Some protein surfaces ask a binder to do two jobs at once. This site, on a DUF2508 family protein from Clostridium, combines a strand, whose backbone can pair with a strand from a partner, with helices that present greasy side chains among charged ones. A binder has to satisfy the backbone, cover the grease and still find suitable partners for the charges. The structures and outcomes described here all come from a structure prediction model, and no experiment has tested them.

The target sequence is: MDRKKVIEMICDYNKYDEEQKQIINYLEEARVEWENARICFQFVSDPKLIDLVIYKEDEAKAKYVYFLSLAKEKGIKLDATLMVE

The starting binder, a 92-residue minibinder, is: SNKSVELNISLEEIFNMSPLELMIPIIQKMLKEAGYSDELIDIVKEIGDELIEEGDYSDEDAIETLDEVLEILEENGVVTTILKKMKDVLFQ

Predicted starting complex, target first:
Amino acid sequence: MDRKKVIEMICDYNKYDEEQKQIINYLEEARVEWENARICFQFVSDPKLIDLVIYKEDEAKAKYVYFLSLAKEKGIKLDATLMVE
Amino acid sequence: SNKSVELNISLEEIFNMSPLELMIPIIQKMLKEAGYSDELIDIVKEIGDELIEEGDYSDEDAIETLDEVLEILEENGVVTTILKKMKDVLFQ
Repeated sequence: MDRKKVIEMICDYNKYDEEQKQIINYLEEARVEWENARICFQFVSDPKLIDLVIYKEDEAKAKYVYFLSLAKEKGIKLDATLMVE
Repeated sequence: SNKSVELNISLEEIFNMSPLELMIPIIQKMLKEAGYSDELIDIVKEIGDELIEEGDYSDEDAIETLDEVLEILEENGVVTTILKKMKDVLFQ
């Protein structure tokens, strides 16, 4: 699961400037952290670790929401093109 | 000759949607802009919606559904190379 790779497949990723690439990287990182925390919750049996996983999920979600908002504010657009025959 | 299709897809859609929920609209947009029939586009939508509406499906179920869609596309002359790569990336 790698949404950055999907962007690279459908867009010219090198058109993005350094700031835009960094925002996309932070989005991917936050999304992966959020997904991992949700998965980890399914397997945690120690009640003391449940609190830790909840905090990690909340942190990752907050980062994701922030960086998504920042990407919209900075006008990051996808000029996506796919080849069809 | 090869055709290229412009996709109007947002950054939010790429990051928020499940792999199945992401790929079905991408396929529909590709087919529409490439001039394939509405019947083919509707078939793709119906196959995807059947599983999405159940709401409780595994990654294996989603892969099987996408493989069914890709087979139908190939039977209708659609080159699916990039879609197969996208499926692999989304489910790795």

On the target, Ala80, Leu82 and Val84 lie along the strand and its end, Ile7, Leu27, Leu68 and Met9 supply helical grease, and Arg3, Glu28, Arg31 and Lys72 bring charge. In the binder, a first strand (around Val5 and Leu7) pairs with the target's strand, helix 1 (Leu11 to Asn16) crosses the target's helices, and helix 5 (Ile82 to Leu90) covers Met9, Val6 and their neighbors. This starting design is the first current lead.

The first mutant carries aspartate in place of Glu12, tyrosine in place of Ile82 and lysine in place of Leu90. Together these mutations appear to impair predicted binding to the target severely, and the current lead stays. In the lead, Glu12 forms a salt bridge with the target's Lys72 and rests on its Leu68, Ile82 covers target Met9 and Leu82, and Leu90 covers target Arg3 and Val6. The model finds no reliable placement for the mutant. One likely contributor is Lys90, which brings positive charge close to the target's Arg3, but the three mutations are not separated.

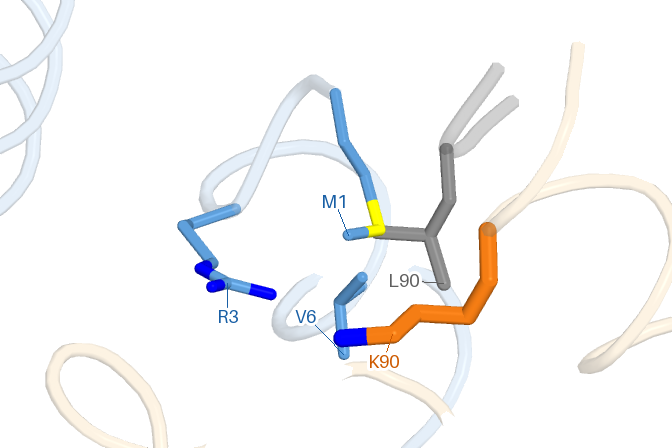
Lysine (orange) in place of the binder's Leu90 (gray), with target residues Met1, Arg3 and Val6 in blue. Throughout, dashed lines are the polar contacts of just the one model drawn; the text goes by what most predictions agree on, which may be fewer bonds.

The next mutant has aspartate in place of Glu12 and valine in place of Leu83. The thing to know about this pair is that it is predicted to weaken the interaction with the target, so neither mutation is kept. Asp12 still touches the target's Leu68 and gains a hydrogen bond to its Tyr64, but the salt bridge with Lys72 is gone. On helix 5, Leu83 makes only slight contact with target Leu82, and Val83 makes none that lasts. Nearby, Val79 loses target Glu85, while Leu90 trades Arg3 for Met1. Aspartate has the same charge as glutamate on a shorter side chain, which may be why Lys72 is lost.

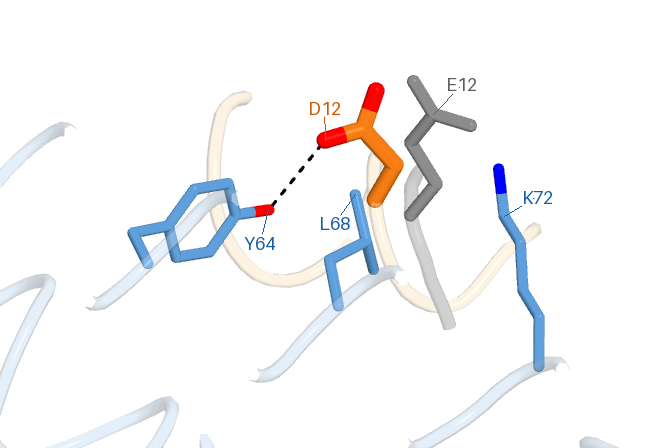
Aspartate in place of the binder's Glu12, with target residues Tyr64, Leu68 and Lys72.

Phenylalanine in place of Leu83 and aspartate in place of Met86 are evaluated together for their effect on binding to the target, and the predicted call is strongly unfavorable. The current lead is unchanged. Both positions are on helix 5, where Met86 packs against the target's Met9 and Leu83 lies near its Leu82. No dependable pose emerges for the mutant. Asp86 would put a negative charge against a greasy methionine, a plausible cost, though the larger Phe83 could also be at fault.

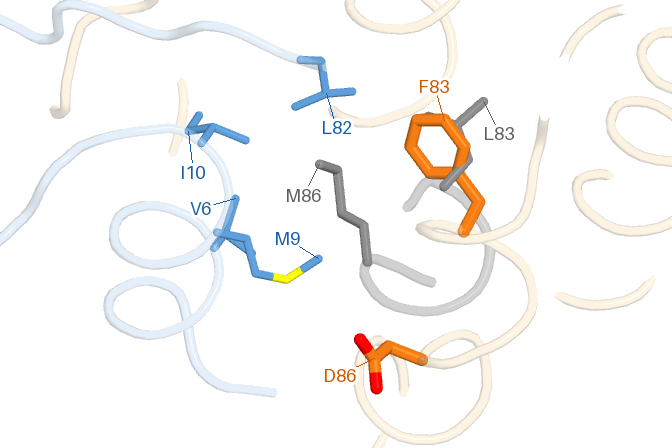
Aspartate in place of Met86 and phenylalanine in place of Leu83, laid onto the earlier design's pose, with target residues Val6, Met9, Ile10 and Leu82.

Valine in place of Leu7, with glutamine in place of Met86, is worth a look, because the pair is predicted to impair binding to the target. The lead is retained. Val7, on the first strand, keeps its backbone pairing with target Ala80 and its packing on Leu82, but no longer packs on Ala80. Gln86 still rests on target Met9. Elsewhere, Ile14 gains the target's Val6 and Ile10 and Ile26 gains its Leu82, while Ile82 loses both Met9 and Leu82 and Leu90 loses Arg3. Valine is smaller than leucine, which may explain the thinner cover over Ala80.

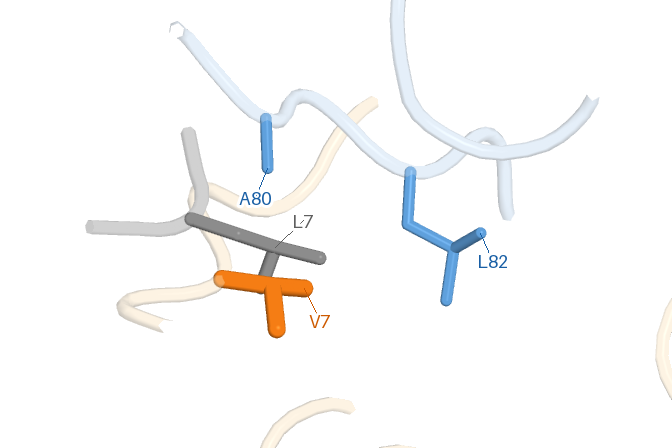
Valine in place of the binder's Leu7, with target residues Ala80 and Leu82.

Another mutant puts methionine in place of Val5 and valine in place of Met86. It appears to impair predicted binding to the target, and the lead does not change. Yet the mutated positions hold their contacts: Met5 still pairs with the backbone of target Leu82 and packs on Val84, and Val86 still packs on Met9. The losses lie elsewhere, where Met30 leaves target Val84 and Val79 leaves Glu85, against a gain of Met9 by Val89. These contacts do not clearly explain the result.

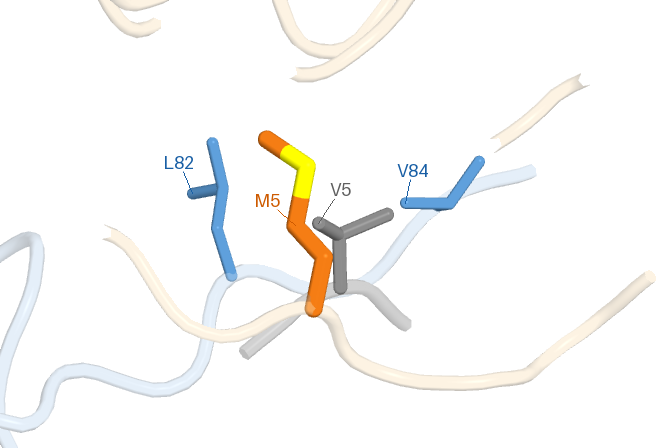
Methionine in place of the binder's Val5, with target residues Leu82 and Val84.

Next come valine in place of Phe15 and proline in place of Met30. The thing to know about this combination is that it is predicted to weaken the interaction with the target drastically, so it is set aside. Phe15, on helix 1, is the lead's broadest contact, touching target Arg3, Ile7, Leu27, Glu28, Arg31 and Tyr64, with a backbone hydrogen bond to Arg31. Met30, on helix 2, covers target Leu82 and Val84. The mutant has no trustworthy pose. Proline tends to disrupt helices, so Pro30 may do harm whatever the much smaller Val15 does.

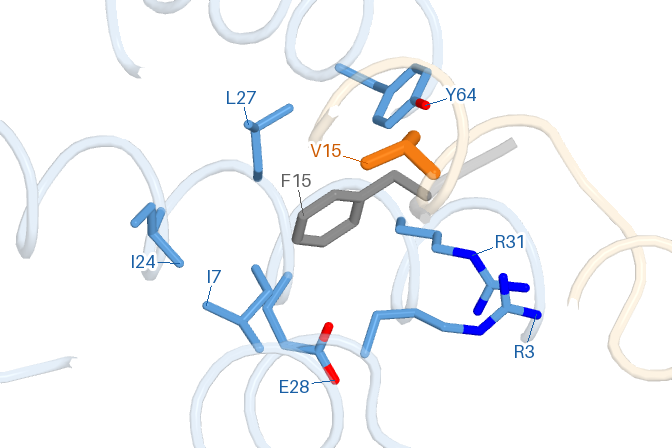
Valine in place of the binder's Phe15, laid onto the earlier design's pose, with target residues Arg3, Ile7, Ile24, Leu27, Glu28, Arg31 and Tyr64.

Isoleucine in place of Phe15, isoleucine in place of Leu83 and leucine in place of Lys85 are evaluated as a set for their effect on binding to the target, and the predicted call is again strongly unfavorable. The lead stands. Phe15 has the wide set of contacts just described, whereas Leu83 and Lys85 only graze target Leu82 and Met9. The model cannot settle on a pose. Isoleucine branches right beside the backbone, unlike phenylalanine, and may fill this pocket poorly, but the set does not isolate that effect.

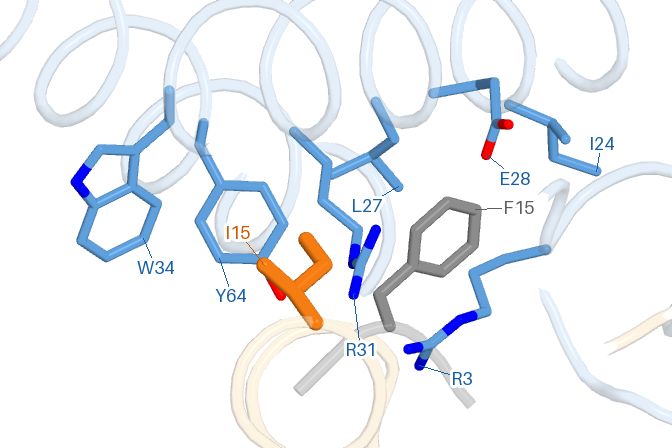
Isoleucine in place of the binder's Phe15, laid onto the earlier design's pose, with target residues Arg3, Ile24, Leu27, Glu28, Arg31, Trp34 and Tyr64.

Proline in place of Val5, joined by isoleucine in place of Leu90, is worth a look, because it is predicted to impair binding to the target. Neither mutation is adopted. Pro5 loses its steady contacts, and the backbone pairing of its neighbors goes too: Lys3 with target Val84, and Leu7 with target Ala80. Ile90 moves from target Arg3 and Val6 to Met1. Leu22 gains Met1 and Val6, and Phe15 gains a backbone hydrogen bond to Arg3, but Met30 loses Val84. Proline lacks the backbone N–H group that strands normally use in pairing, which probably accounts for the damage along the strand.

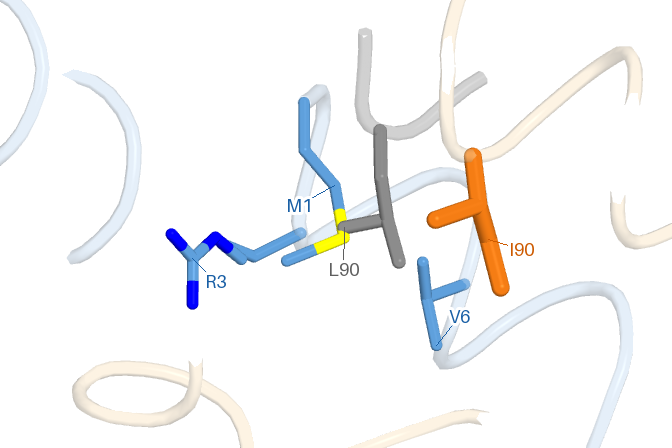
Isoleucine in place of the binder's Leu90, with target residues Met1, Arg3 and Val6.

The following mutant combines lysine in place of Glu6 with leucine in place of Phe15. It appears to have about no effect on predicted binding to the target, and the lead is kept as it is. Lys6, on the first strand, touches target Ala80 and Thr81 as lightly as Glu6 does. Leu15 still packs on target Leu27, Arg31 and Tyr64, but gives up Arg3, Ile7, Glu28 and the backbone hydrogen bond to Arg31. Met30 also loses Val84. Leucine is smaller than phenylalanine but still greasy, so the contacts it keeps may be enough.

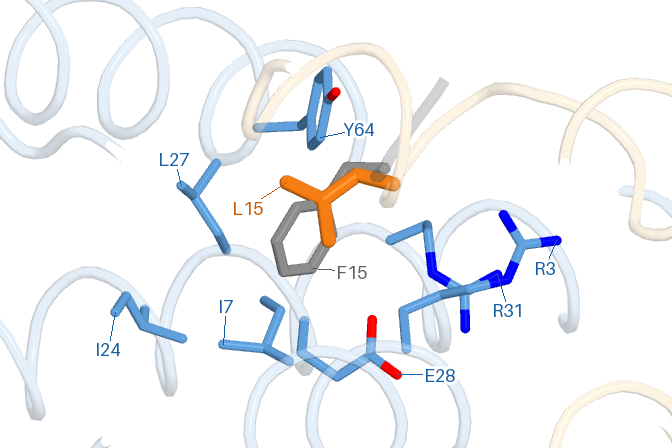
Leucine in place of the binder's Phe15, with target residues Arg3, Ile7, Ile24, Leu27, Glu28, Arg31 and Tyr64.

Tyrosine in place of Leu11 is paired with isoleucine in place of Met86. The thing to know about this mutant is that it is predicted to weaken the interaction with the target greatly, and the lead holds. Leu11, on helix 1, nestles against target Leu27 and Leu78, and Met86 against Met9. With both changed, no pose is reliable. Tyrosine is larger than leucine and carries a polar hydroxyl, so it may not suit this greasy spot, although Ile86 could contribute.

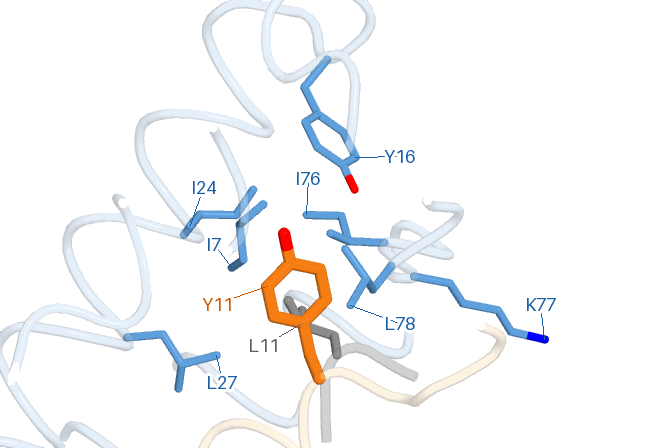
Tyrosine in place of the binder's Leu11, with target residues Ile7, Tyr16, Ile24, Leu27, Ile76, Lys77 and Leu78.

Tyrosine in place of Phe15, along with glutamine in place of Lys85, is evaluated for its effect on binding to the target, and the predicted call is roughly neutral. The lead carries on unaltered. Tyr15 retains every contact of Phe15 and adds a hydrogen bond to target Glu28. Gln85 brushes target Met9 just as Lys85 does, and Leu11 gains Leu68. The hydroxyl evidently finds a polar partner, but the contacts do not say why this brings no predicted benefit.

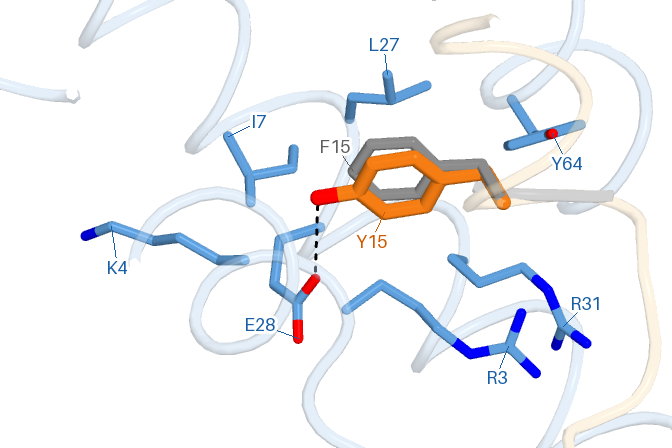
Tyrosine in place of the binder's Phe15, with target residues Arg3, Lys4, Ile7, Leu27, Glu28, Arg31 and Tyr64.

Leucine in place of Glu6 and lysine in place of Leu83 are worth a look, because together they are predicted to impair binding to the target badly. The lead is not replaced. Both original residues are peripheral: Glu6 makes light contact with target Ala80 and Thr81, and Leu83 with target Leu82. Even so, the mutant yields no dependable pose. Lys83 would bring a charge near greasy Leu82, a possible cause, but the pair cannot be untangled.

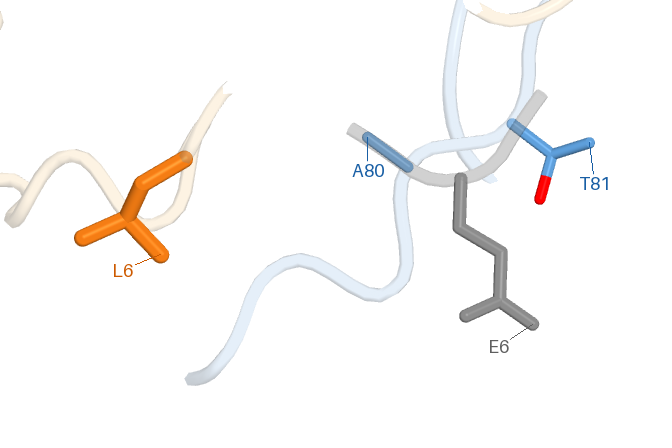
Leucine in place of the binder's Glu6, laid onto the earlier design's pose, with target residues Ala80 and Thr81.

A triple mutant has leucine in place of Val5, valine in place of Leu7 and arginine in place of Glu12. It appears to impair predicted binding to the target severely, leaving the lead in place. Val5 and Leu7 pair with the backbones of target Leu82 and Ala80, while Glu12 forms the salt bridge with Lys72. None of this survives in a pose the model trusts. Arg12 would set positive charge against the positive Lys72, a likely part of the problem, though not proven to be all of it.

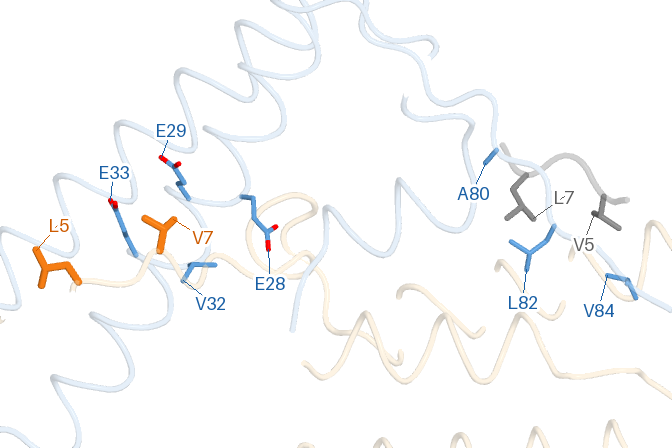
Leucine in place of Val5 and valine in place of Leu7, laid onto the earlier design's pose, with target residues Glu28, Glu29, Val32, Glu33, Ala80, Leu82 and Val84.

Two loop serines change next, with methionine in place of Ser10 and glutamine in place of Ser18. The thing to know about them is that they are predicted to weaken the interaction with the target by a large margin, so both serines remain. Ser10 sits lightly by target Leu78, and Ser18 by target Arg3. The mutant has no reliable pose. Both replacements are much larger than serine and may crowd these tight places, but which one matters more is unknown.

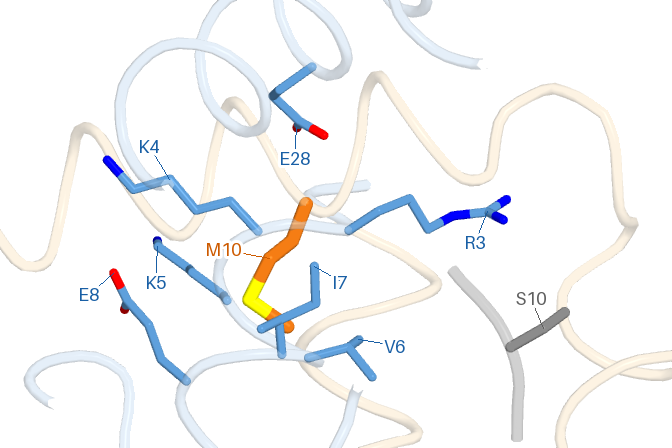
Methionine in place of the binder's Ser10, laid onto the earlier design's pose, with target residues Arg3, Lys4, Lys5, Val6, Ile7, Glu8 and Glu28.

Arginine in place of Lys3 and histidine in place of Val79 are evaluated together for their effect on binding to the target, and the predicted call is favorable. Both mutations are carried forward, and this mutant becomes the current lead. Arg3, in the loop before the first strand, keeps the backbone pairing with target Val84. His79, in the loop before helix 5, still packs on target Glu85. The listed contacts are the same as before, so they do not explain the gain. Histidine is polar and can carry positive charge, so it may suit a glutamate better than valine does.

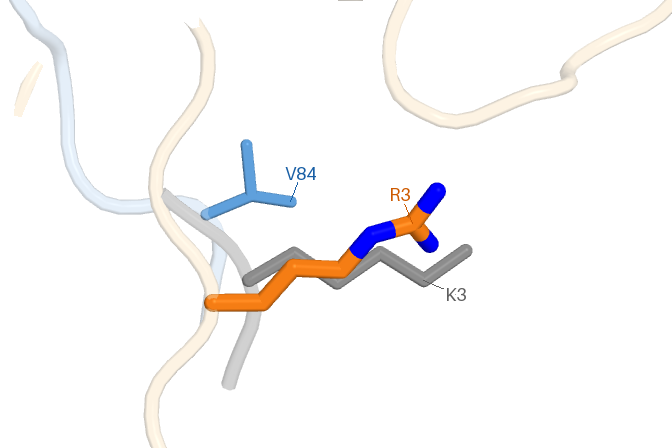
Arginine in place of the binder's Lys3, with target residue Val84.

On this new lead, tyrosine in place of Leu11 and tyrosine in place of Glu12 are worth a look, because they are predicted to impair binding to the target severely. The lead keeps its leucine and glutamate. There, Leu11 packs on target Leu27 and Leu78, and Glu12 on Leu68. In the mutant, neither tyrosine holds a steady contact, and the binder settles in a different pose. Two bulky aromatic side chains side by side may be too much for this part of helix 1.

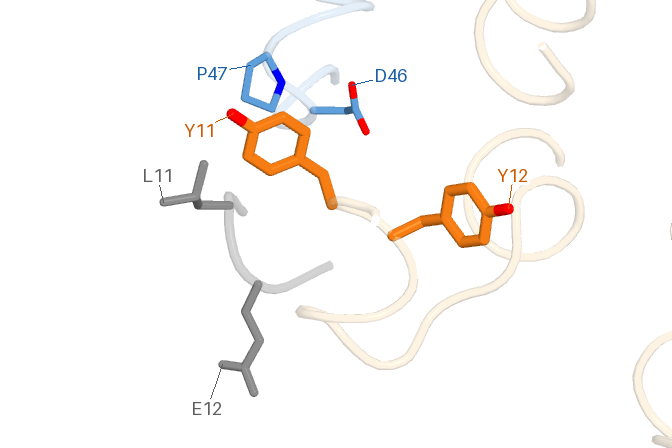
Tyrosine in place of Leu11 and of Glu12, with the old binder laid onto the new pose and target residues Asp46 and Pro47.

A further mutant carries threonine in place of Glu6, leucine in place of Ile9 and leucine in place of Met17. It appears to improve predicted binding to the target, and all three mutations join the lead. Thr6 touches target Ala80 and Thr81 as lightly as before, and Leu17 keeps its backbone hydrogen bond to target Arg3. The clearest change is in the loop before helix 1, where Ile9 has only slight contacts but Leu9 pairs with the backbone of target Leu78 and packs on Ala80. The binder's Arg3 also gains backbone pairing with target Glu85, and Leu11 reaches Leu68 and Ala71, while Leu7 loses Ala80 and Ile14 loses Arg3. The added backbone pairing may help, but the three mutations are not tested apart.

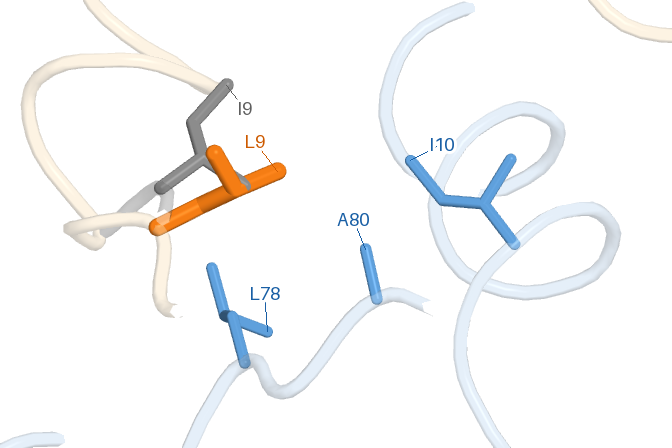
Leucine in place of the binder's Ile9, with target residues Ile10, Leu78 and Ala80.

Methionine in place of Leu7 and methionine in place of Phe15 come as a pair. The thing to know about them is that they are predicted to leave the interaction with the target about as it was, and they are not adopted. Met7 keeps the backbone pairing with target Ala80 and the packing on Leu82. Met15 holds target Arg3, Leu27, Arg31 and Tyr64 but lets go of Ile7 and Glu28. Asn8 gains a side-chain hydrogen bond to the backbone of target Leu78, and Leu11 swaps Ala71 for Leu27. Methionine is long and greasy, which may be why it substitutes tolerably at both positions.

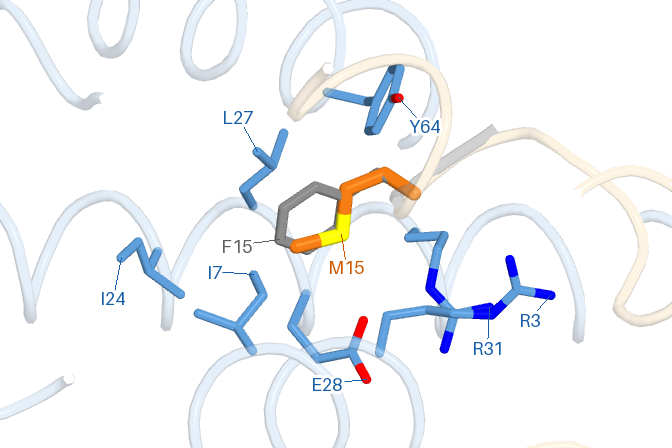
Methionine in place of the binder's Phe15, with target residues Arg3, Ile7, Ile24, Leu27, Glu28, Arg31 and Tyr64.

The best design overall is therefore the lead with five mutations: arginine at 3, threonine at 6, leucine at 9, leucine at 17 and histidine at 79. It is predicted to be far better than the starting design, with a confidently modelled interface. Its sequence is: SNRSVTLNLSLEEIFNLSPLELMIPIIQKMLKEAGYSDELIDIVKEIGDELIEEGDYSDEDAIETLDEVLEILEENGVHTTILKKMKDVLFQ

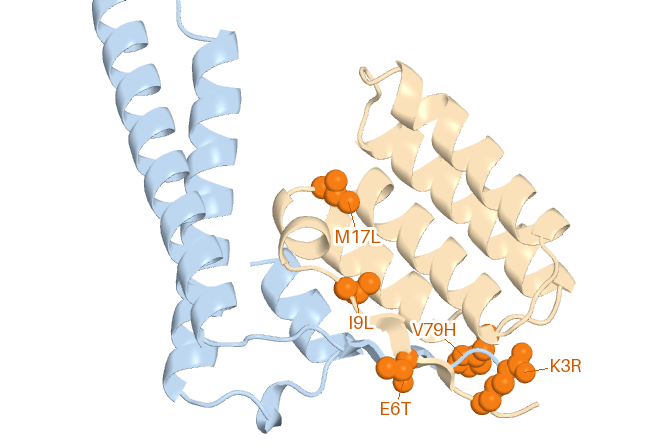
The whole final complex, with the target pale blue, the binder pale orange and the side chains that differ from the start shown as orange spheres.

What does this target want from a binder? The predictions favor a first strand that keeps its backbone pairing with the target, from Leu78 to Glu85, through binder positions 3, 5, 7 and 9. Proline at 5 breaks much of that pairing. Valine at 7 appears only in weaker mutants, while methionine there is tolerated.

On helix 1, position 11 favors leucine, since tyrosine fails in both mutants that carry it. Position 12 favors glutamate, which can reach Lys72; aspartate, arginine and tyrosine all appear only in weaker mutants. Position 15 needs a sizable greasy side chain: phenylalanine, tyrosine, leucine and methionine are predicted to serve about equally well, whereas valine and isoleucine appear only in mutants that fail badly, always with other mutations.

On helix 5, the predictions favor keeping the greasy residues at 82, 86 and 90 that cover the target's Met9, Val6 and neighbors. No replacement tried there helps, though each is tested alongside other changes. The same caution applies to the small serines at 10 and 18. Histidine at 79 and leucine at 9 belong to the mutants that improve, but their separate shares of the credit remain unknown.